Target, processive diacylglycerol beta-glucosyltransferase: MPQQTPKKILILSVSAGAGHMRAAQAIEAYAARDDGAGPAALASHLDMMDFVTPAFRKLYTDFYIKLVNKAPALWGYLYHATHDAPRDSSMQRLRRAVERLNTRALMAQIAAFQPDAIICTHFLPAELLSRALRQHQLSCPVWVQVTDFDLHRMWVHEQMQGYFAATDEVAFRMRHEGIPAERIHVTGIPIMPAFAQLPDRVQCAQAFGLDPRRTTILLMGGGAGLGGLETVAARLLALPGDFQLIVLAGKNAAALAALQALAGRYPGRLLAQGFTSEVERLMACADLVITKPGGLTTSECLALGLPMIVNSPIPGQEERNADYLLEQGVALKAFDAVTLEYRVRLLLDHPEQLQAMRTKALALGRPRAALDVLAQVLA

Starting minibinder, 66 residues: SIKETLIDFIKELIDESDGDDRKYYKNALKVAKKMFDDGFNYFDIMHVLAALGNDDKDWKEILDAL

A model of the two together, with the target as the first chain:
């Protein structure tokens, strides 16, 4: 009886923004599961930022953060200007020099792991491996997992075995870029197993001291364009209606302290939550989430059937994610605190609209995305 | 402009750093300026800089190719 060793999958991401890492982690988590539903695989996940100098890492990440926070219109302009620009490699000397420099550390890791397939959840490793494949320095299949509800040309490279798209529209754009239809797979964006199994609302509400029968709103993300988390929370709590508010302050200790003081003024109405690894349980308590429309957050909310009010999208990719949600009828959009107040009042006064948004979200959710990606890669 | 914003940011990093990091940022400023002058965009520049470290030969090779 022949015995099969598990196939080895290398997953490459970049720790610049949250979504690329989380998609890679989701694929890795599902590859490790032995629940009898999918093929066994041995997965390893590498962050490309571990192969660059600390000086470059600081330059890259801090400049991006500065740009999206302090000059978001400039980032949006850059995104659109390069989206339509042809990929030009007319400076061949420079590209050859870069290729000689780029191959050592990454290719050593690939040689040590001996993968049967590589999955890129960011365009940087996809570009590097496209070059390695063209130069016959790599022979295993390389796959691309796009992590937004849009396609930027930076994701499209030669020599890729296949592409995973969030939606039919992203797949259509992939075909427009010349990717053969047989190499395009509409899977959704991989999300962690915790978001694929809807947690029990009553148990989660009891664990957090919430009433599961009351309308509950989850406020996530920065709120910077809305005056900060405490200011937004206070404005929402002043609205008429019997609802509960959860505010996720994350690692911001000052915001958490301010929200806890606010909670004392509104007994039974506000849960101020610090950092947690159990966001899906908070989402299970909620009927509506107020958040930035990141690709992974969008996918998680759709899988859990959670309507959204989206705010402060990063120009470019997050605006495109927001556009998808709005067109599908699963979200409303707010750019300032007054508009947010209006949108919340609208949904509280129209529970039938909130329910319709929930139904549409569940229909669009792809809780099996990571499994579908793995099934394709291991076929 | 993206060029002016990036160049100013690298200059700030030079001022805030020392040792090998400062050397890296000085070299990065030189490469970024030449690449912008040659019509390369922000993403091209980041790709090149990601491949570079503290080896003077590597920086010379890139600058010679420009």
């Amino acid at each position: 009886m022949p015995q099969q060793t598990p196939k080895k999958i290398l997953i490459l991401s970049v720790s610049a923004g949250a979504g690329h890492m989380r998609a890679a982690q989701a694929i890795e988590a599902y590859a490790a599961r032995d629940d009898g539903a999918g093929p066994a695989a041995l997965a390893s996940h590498l962050d490309m930022m571990d192969f660059v100098t600390p000086a470059f890492r600081k330059l890259y990440t801090d400049f991006y953060i500065k740009l999206v926070n302090k000059a978001p219109a400039l980032w949006g302009y850059l995104y659109h200007a390069t989206h339509d620009a042809p990929r030009d490699s007319s400076m061949q000397r420079l590209r050859r020099a870069v290729e000689r420099l780029n191959t050592r550390a990454l290719m050593a890791q690939i040689a040590a792991f001996q993968p049967d397939a590589i999955i890129c959840t960011h365009f940087l490793p996809a570009e590097l491996l496209s070059r390695a494949l063209r130069q016959h320095q790599l022979s295993c299949p390389v796959w691309v997992q796009v992590t937004d509800f849009d396609l930027h040309r930076m994701w499209v490279h030669e020599q890729m075995q296949g592409y995973f798209a969030a939606t039919d529209e992203v797949a259509f754009r992939m075909r427009h870029e010349g990717i053969p239809a047989e190499r395009i797979h509409v899977t959704g964006i991989p999300i962690m197993p915790a978001f694929a199994q809807l947690p029990d609302r009553v148990q989660c509400a009891q664990a957090f001291g919430l009433d599961p029968r009351r309308t509950t709103i989850l406020l996530m993300g920065g709120g910077a364009g809305l005056g900060g988390l405490e200011t937004v929370a206070a404005r929402l709590l002043a609205l008429p209606g019997d609802f509960q508010l959860i505010v996720l302050a994350g690692k911001n200790a000052a915001a958490l302290a301010a929200l806890q003081a606010l909670a004392g003024r509104y007994p039974g109405r506000l849960l101020a939550q610090g950092f947690t690894s159990e966001v899906e349980r908070l989402m299970a308590c909620a009927d509506l989430v107020i958040t930035k429309p990141g690709g992974l957050t969008t996918s998680e909310c759709l899988a859990l059937g959670l309507p959204m009010i989206v705010n402060s999208p990063i120009p470019g990719q997050e605006e495109r994610n927001a556009d998808y949600l709005l067109e599908q009828g699963v979200a409303l959009k707010a750019f300032d605190a007054v508009t947010l107040e209006y949108r919340v009042r609208l949904l509280l006064d129209h529970p039938e609209q909130l329910q319709a948004m929930r139904t549409k979200a569940l229909a669009l959710g792809r809780p099996r995305a990571a499994l579908d990606v793995l099934a394709q890669v291991l076929a | 402009s993206i060029k002016e914003t990036l160049i100013d940011f690298i200059k700030e990093l030079i001022d805030e750093s020392d040792g090998d990091d400062r050397k890296y940022y000085k070299n990065a400023l030189k490469v970024a300026k030449k690449m912008f002058d040659d019509g390369f965009n922000y993403f091209d520049i980041m790709h090149v800089l990601a491949a570079l470290g503290n080896d003077d030969k590597d920086w010379k090779e890139i600058l010679d190719a420009l």

The site was mostly helical, with hydrophobic target residues such as Phe56, Phe63, Trp75, Leu78, Leu94 and Leu101 accompanied by charged Lys66 and Arg100. All four binder helices touched it. All structures and binding effects here were computed, not measured. Each variant was built on, and compared with, the best design so far, called the reference.

## Variant 1: p.Ala51Leu

Binder Ala51, in helix 3, rested against target Asn102. Leucine was predicted to strengthen binding, and this variant became the reference. Leu51 reached target Leu101 and Leu128, probably filling hydrophobic space that a methyl group could not, although contacts also shifted elsewhere.

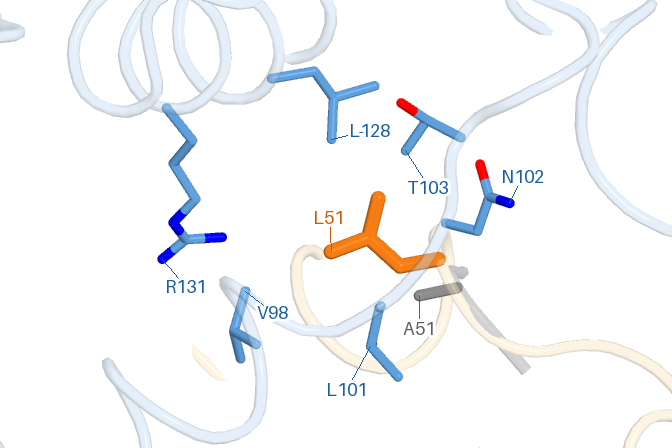
The p.Ala51Leu mutation (old side chain gray, new orange) with target Leu101, Asn102 and Leu128 (blue). Only one of the repeated predictions is pictured each time, with dashes for its possible hydrogen bonds; some don't hold up in repeat predictions, and the text doesn't count them.

## Variant 2: p.Asp21Asn and p.Tyr24Phe

In binder helix 2, Asp21 touched target Ala55, while Tyr24 touched Ala55 and Phe56. The pair was predicted to be tolerated without benefit, so the reference stayed. Both replacements kept those contacts, suggesting that neither the aspartate charge nor the tyrosine hydroxyl was essential.

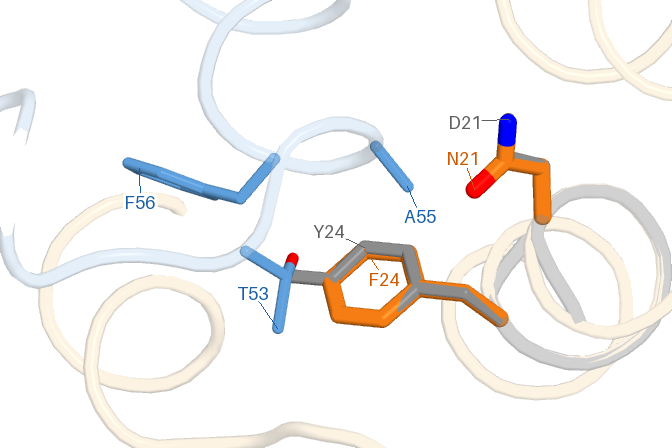
The p.Asp21Asn and p.Tyr24Phe mutations beside target Thr53, Ala55 and Phe56.

## Variant 3: p.Phe9His

Binder Phe9, in helix 1, lay against target Leu59, Asp62, Phe63 and Lys66. The histidine variant was less likely to bind, by the model, and was dropped. His9 hydrogen-bonded to Lys66 but lost Leu59; the polar bond apparently did not make up for reduced hydrophobic coverage.

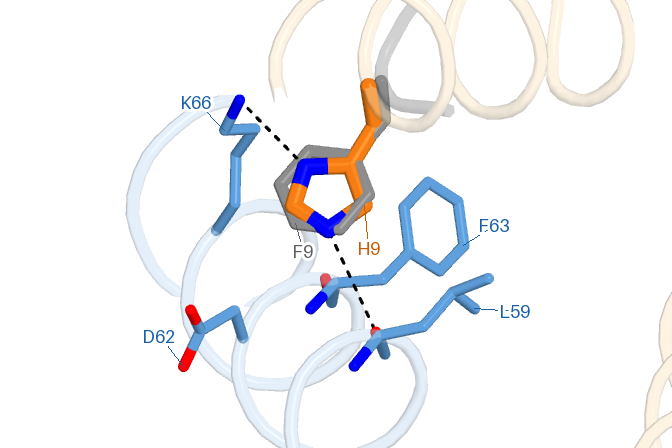
The p.Phe9His mutation among target Leu59, Asp62, Phe63 and Lys66.

## Variant 4: p.Tyr42His

Tyr42, in binder helix 3, contacted target Phe63 and Leu78. Histidine was predicted to be severely damaging and was not kept. It retained Leu78 and hydrogen-bonded to target Tyr64 but lost Phe63. A larger, less polar ring probably suited this oily patch better.

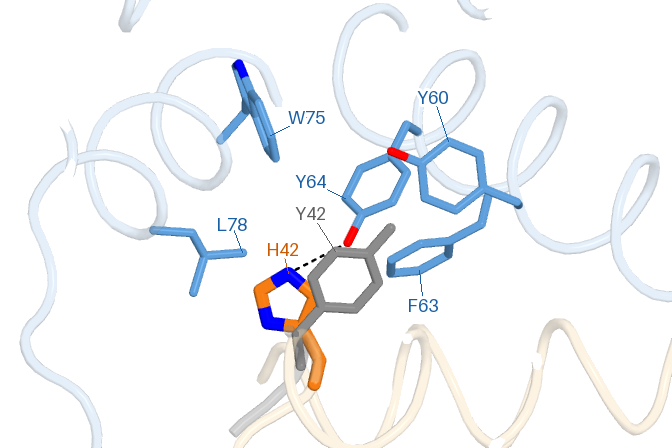
The p.Tyr42His mutation with target Phe63, Tyr64 and Leu78.

## Variant 5: p.Phe43Leu and p.Leu49Tyr

On binder helix 3, Phe43 nestled among target Trp75, Leu78, His152 and Met154, and Leu49 met target Phe56. This variant was expected to be a much weaker binder, leaving the reference in place. Leu43 traded its predecessor's partners for target Thr82, while Tyr49 kept Phe56 and added target Leu59. Lost aromatic packing was a plausible cause, but this comparison could not separate the mutations.

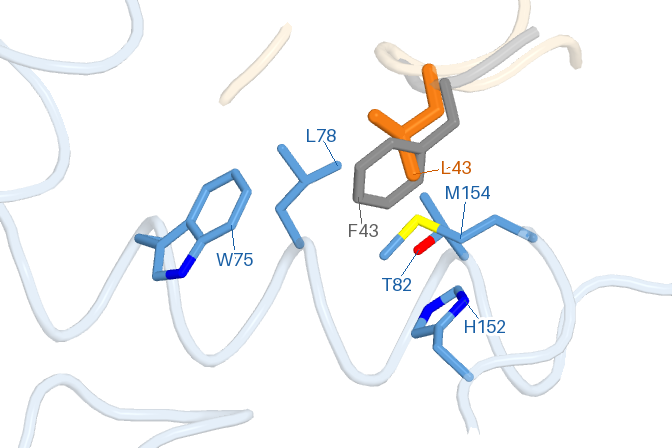
The p.Phe43Leu mutation with target Trp75, Leu78, Thr82, His152 and Met154.

## Variant 6: p.Glu12Ile and p.Phe43Leu

Glu12, in binder helix 1, formed a salt bridge with target Lys66, and binder Phe43 occupied the patch around target Trp75. Together the mutations were predicted to weaken binding, and neither was retained. Ile12 found no lasting partner, and Leu43 touched only target Thr82 and Met154. Either the missing charge pair or the missing ring could have contributed.

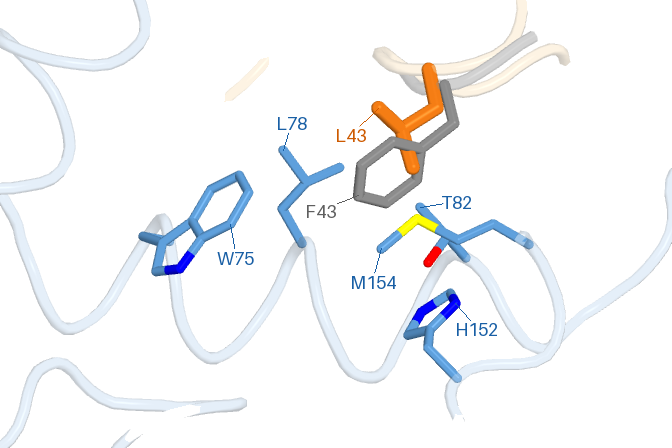
The p.Phe43Leu mutation near target Trp75, Thr82 and Met154.

## Variant 7: p.Phe43Leu

Here binder Phe43, the partner of target Trp75, Leu78, His152 and Met154, was replaced alone. The result was inferior by the score and was discarded. Leucine held only Met154, suggesting that spanning this patch took a broad ring. The steeper predicted decline in variant 5 hinted that p.Leu49Tyr had added a cost there.

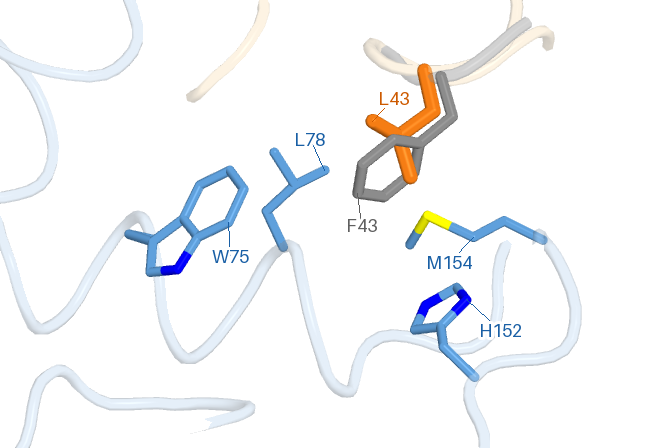
The p.Phe43Leu mutation amid target Trp75, Leu78, His152 and Met154.

## Variant 8: p.Tyr24Gly

Binder Tyr24 covered target Ala55 and Phe56. By the model, glycine made the design far less likely to bind, and the reference stood. Gly24 had no persistent target contact. Removing the ring probably cost packing, and glycine's flexibility may also have loosened helix 2.

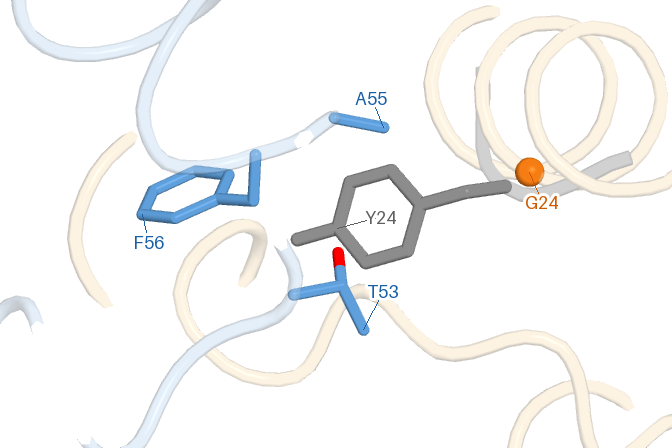
The p.Tyr24Gly mutation beside target Thr53, Ala55 and Phe56.

## Variant 9: p.Tyr24Arg

Arginine replaced the same binder tyrosine at target Ala55 and Phe56. It was predicted to weaken binding greatly and was rejected. The binder could not be placed reliably, so contacts offered no explanation. A flexible, charged chain may have been a poor substitute for a ring on this nonpolar surface.

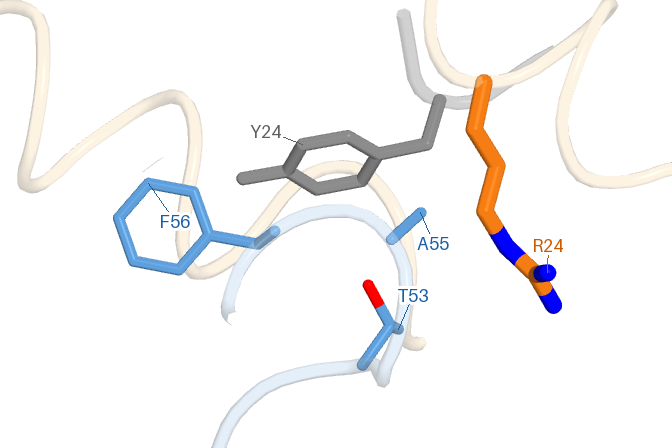
The p.Tyr24Arg mutation with target Thr53, Ala55 and Phe56.

## Variant 10: p.Thr5Phe and p.Asp38Lys

Thr5, in binder helix 1, touched target Phe63 and Leu74; Asp38, in binder helix 2, touched target Ser90 and formed a salt bridge with Arg87. Predicted to be advantageous, both mutations entered the reference. Phe5 kept the threonine's partners and added target Lys66, Leu67 and Ala71. Lys38 kept Ser90, lost the bridge and sat near the similarly charged target Arg93. Wider hydrophobic packing plausibly outweighed poorer electrostatics, but neither mutation was tested alone.

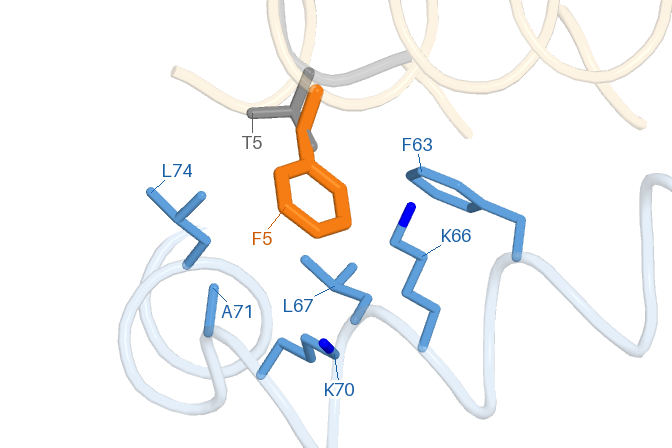
The p.Thr5Phe mutation among target Phe63, Lys66, Leu67, Ala71 and Leu74.

## Variant 11: p.Val48Leu

Binder Val48, in helix 3, only grazed target Leu94, Val98 and Leu101. The leucine variant was about equal by the score and was not adopted. Its longer side chain made similarly marginal contact, which probably left little to gain.

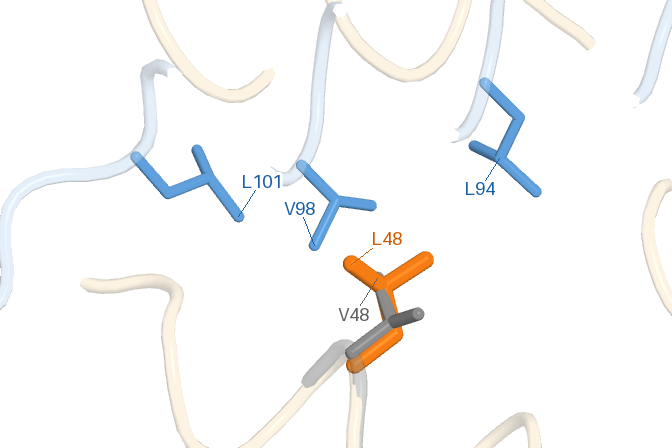
The p.Val48Leu mutation near target Leu94, Val98 and Leu101.

## Variant 12: p.Ala50Leu and p.Leu51Ala

In binder helix 3, Ala50 met target Phe56, and Leu51 met target Leu101 and Leu128. Swapping them was predicted to leave binding about unchanged, so the reference held. Leu50 added target Met48, while Ala51 lost Leu128. A gain at one position may have offset a loss at the other.

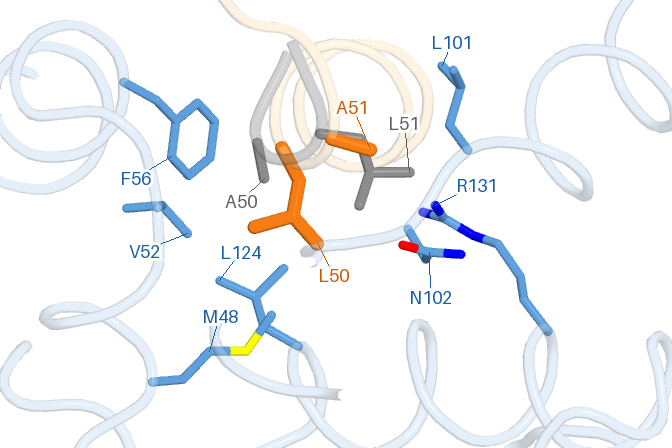
The p.Ala50Leu and p.Leu51Ala mutations with target Met48, Phe56 and Leu101.

## Variant 13: p.His47Tyr and p.Gly53Pro

His47, in binder helix 3, touched target Leu124 and hydrogen-bonded to Glu127; binder Gly53, in a loop, brushed target Thr53. The variant was about as likely to bind, by the model, and was not carried forward. Tyr47 added target Arg95, Glu99 and Leu128, with its hydrogen bond going to Glu99, and Pro53 met target Asn102. Binder Phe40, however, lost target Pro86 and Leu94, possibly cancelling those gains.

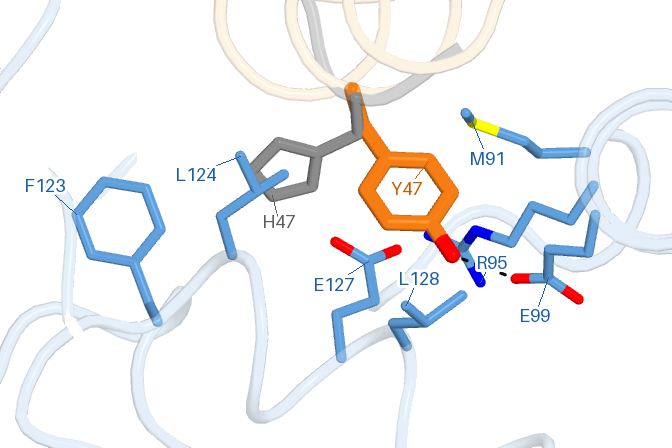
The p.His47Tyr mutation with target Arg95, Glu99, Leu124, Glu127 and Leu128.

## Variant 14: p.His47Tyr

Binder His47, against target Leu124 and Glu127, was now changed alone. This variant was expected to be a stronger binder and became the reference. Tyr47 lost the hydrogen bond but kept both neighbours and added target Val98 and Leu128, suggesting a benefit from extra hydrophobic packing. In variant 13, proline may have masked that benefit by altering how the binder sat.

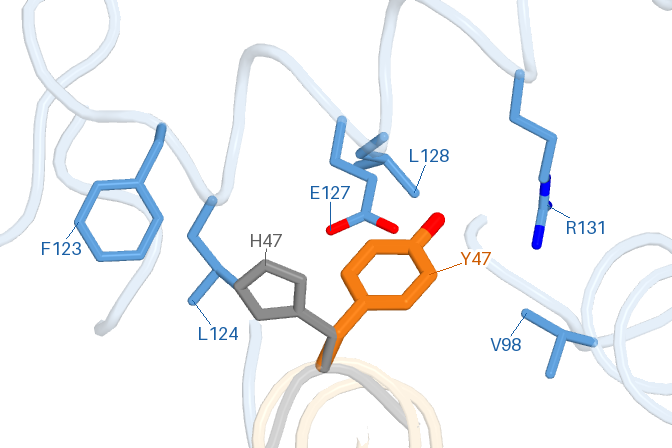
The p.His47Tyr mutation among target Val98, Leu124, Glu127 and Leu128.

## Final design and target preferences

The best design, variant 14: SIKEFLIDFIKELIDESDGDDRKYYKNALKVAKKMFDKGFNYFDIMYVLALLGNDDKDWKEILDAL

It carried p.Thr5Phe, p.Asp38Lys, p.His47Tyr and p.Ala51Leu, had a confidently modelled interface, and was expected to be a much stronger binder than the starting design.

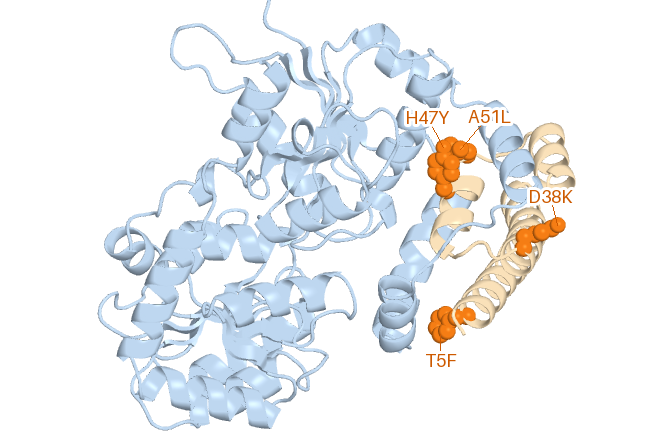
The final complex, with the target pale blue, the binder pale orange and the mutated side chains as orange spheres.

The predictions favored broad hydrophobic contact from binder helices 1 and 3. Large aromatic rings suited positions 9 and 42, against target Phe63, and position 43, against target Trp75 and Met154. Tyrosine at 47 and leucine at 51, both reaching target Leu128, each helped individually, while phenylalanine at 5 was supported only alongside lysine at 38. In helix 2, position 24 accepted tyrosine or phenylalanine over target Ala55 and Phe56.

Extra bulk at binder position 48 brought no predicted benefit. The predictions disfavored histidine at 9 or 42, even with a new hydrogen bond, as well as leucine at 43 and glycine or arginine at 24.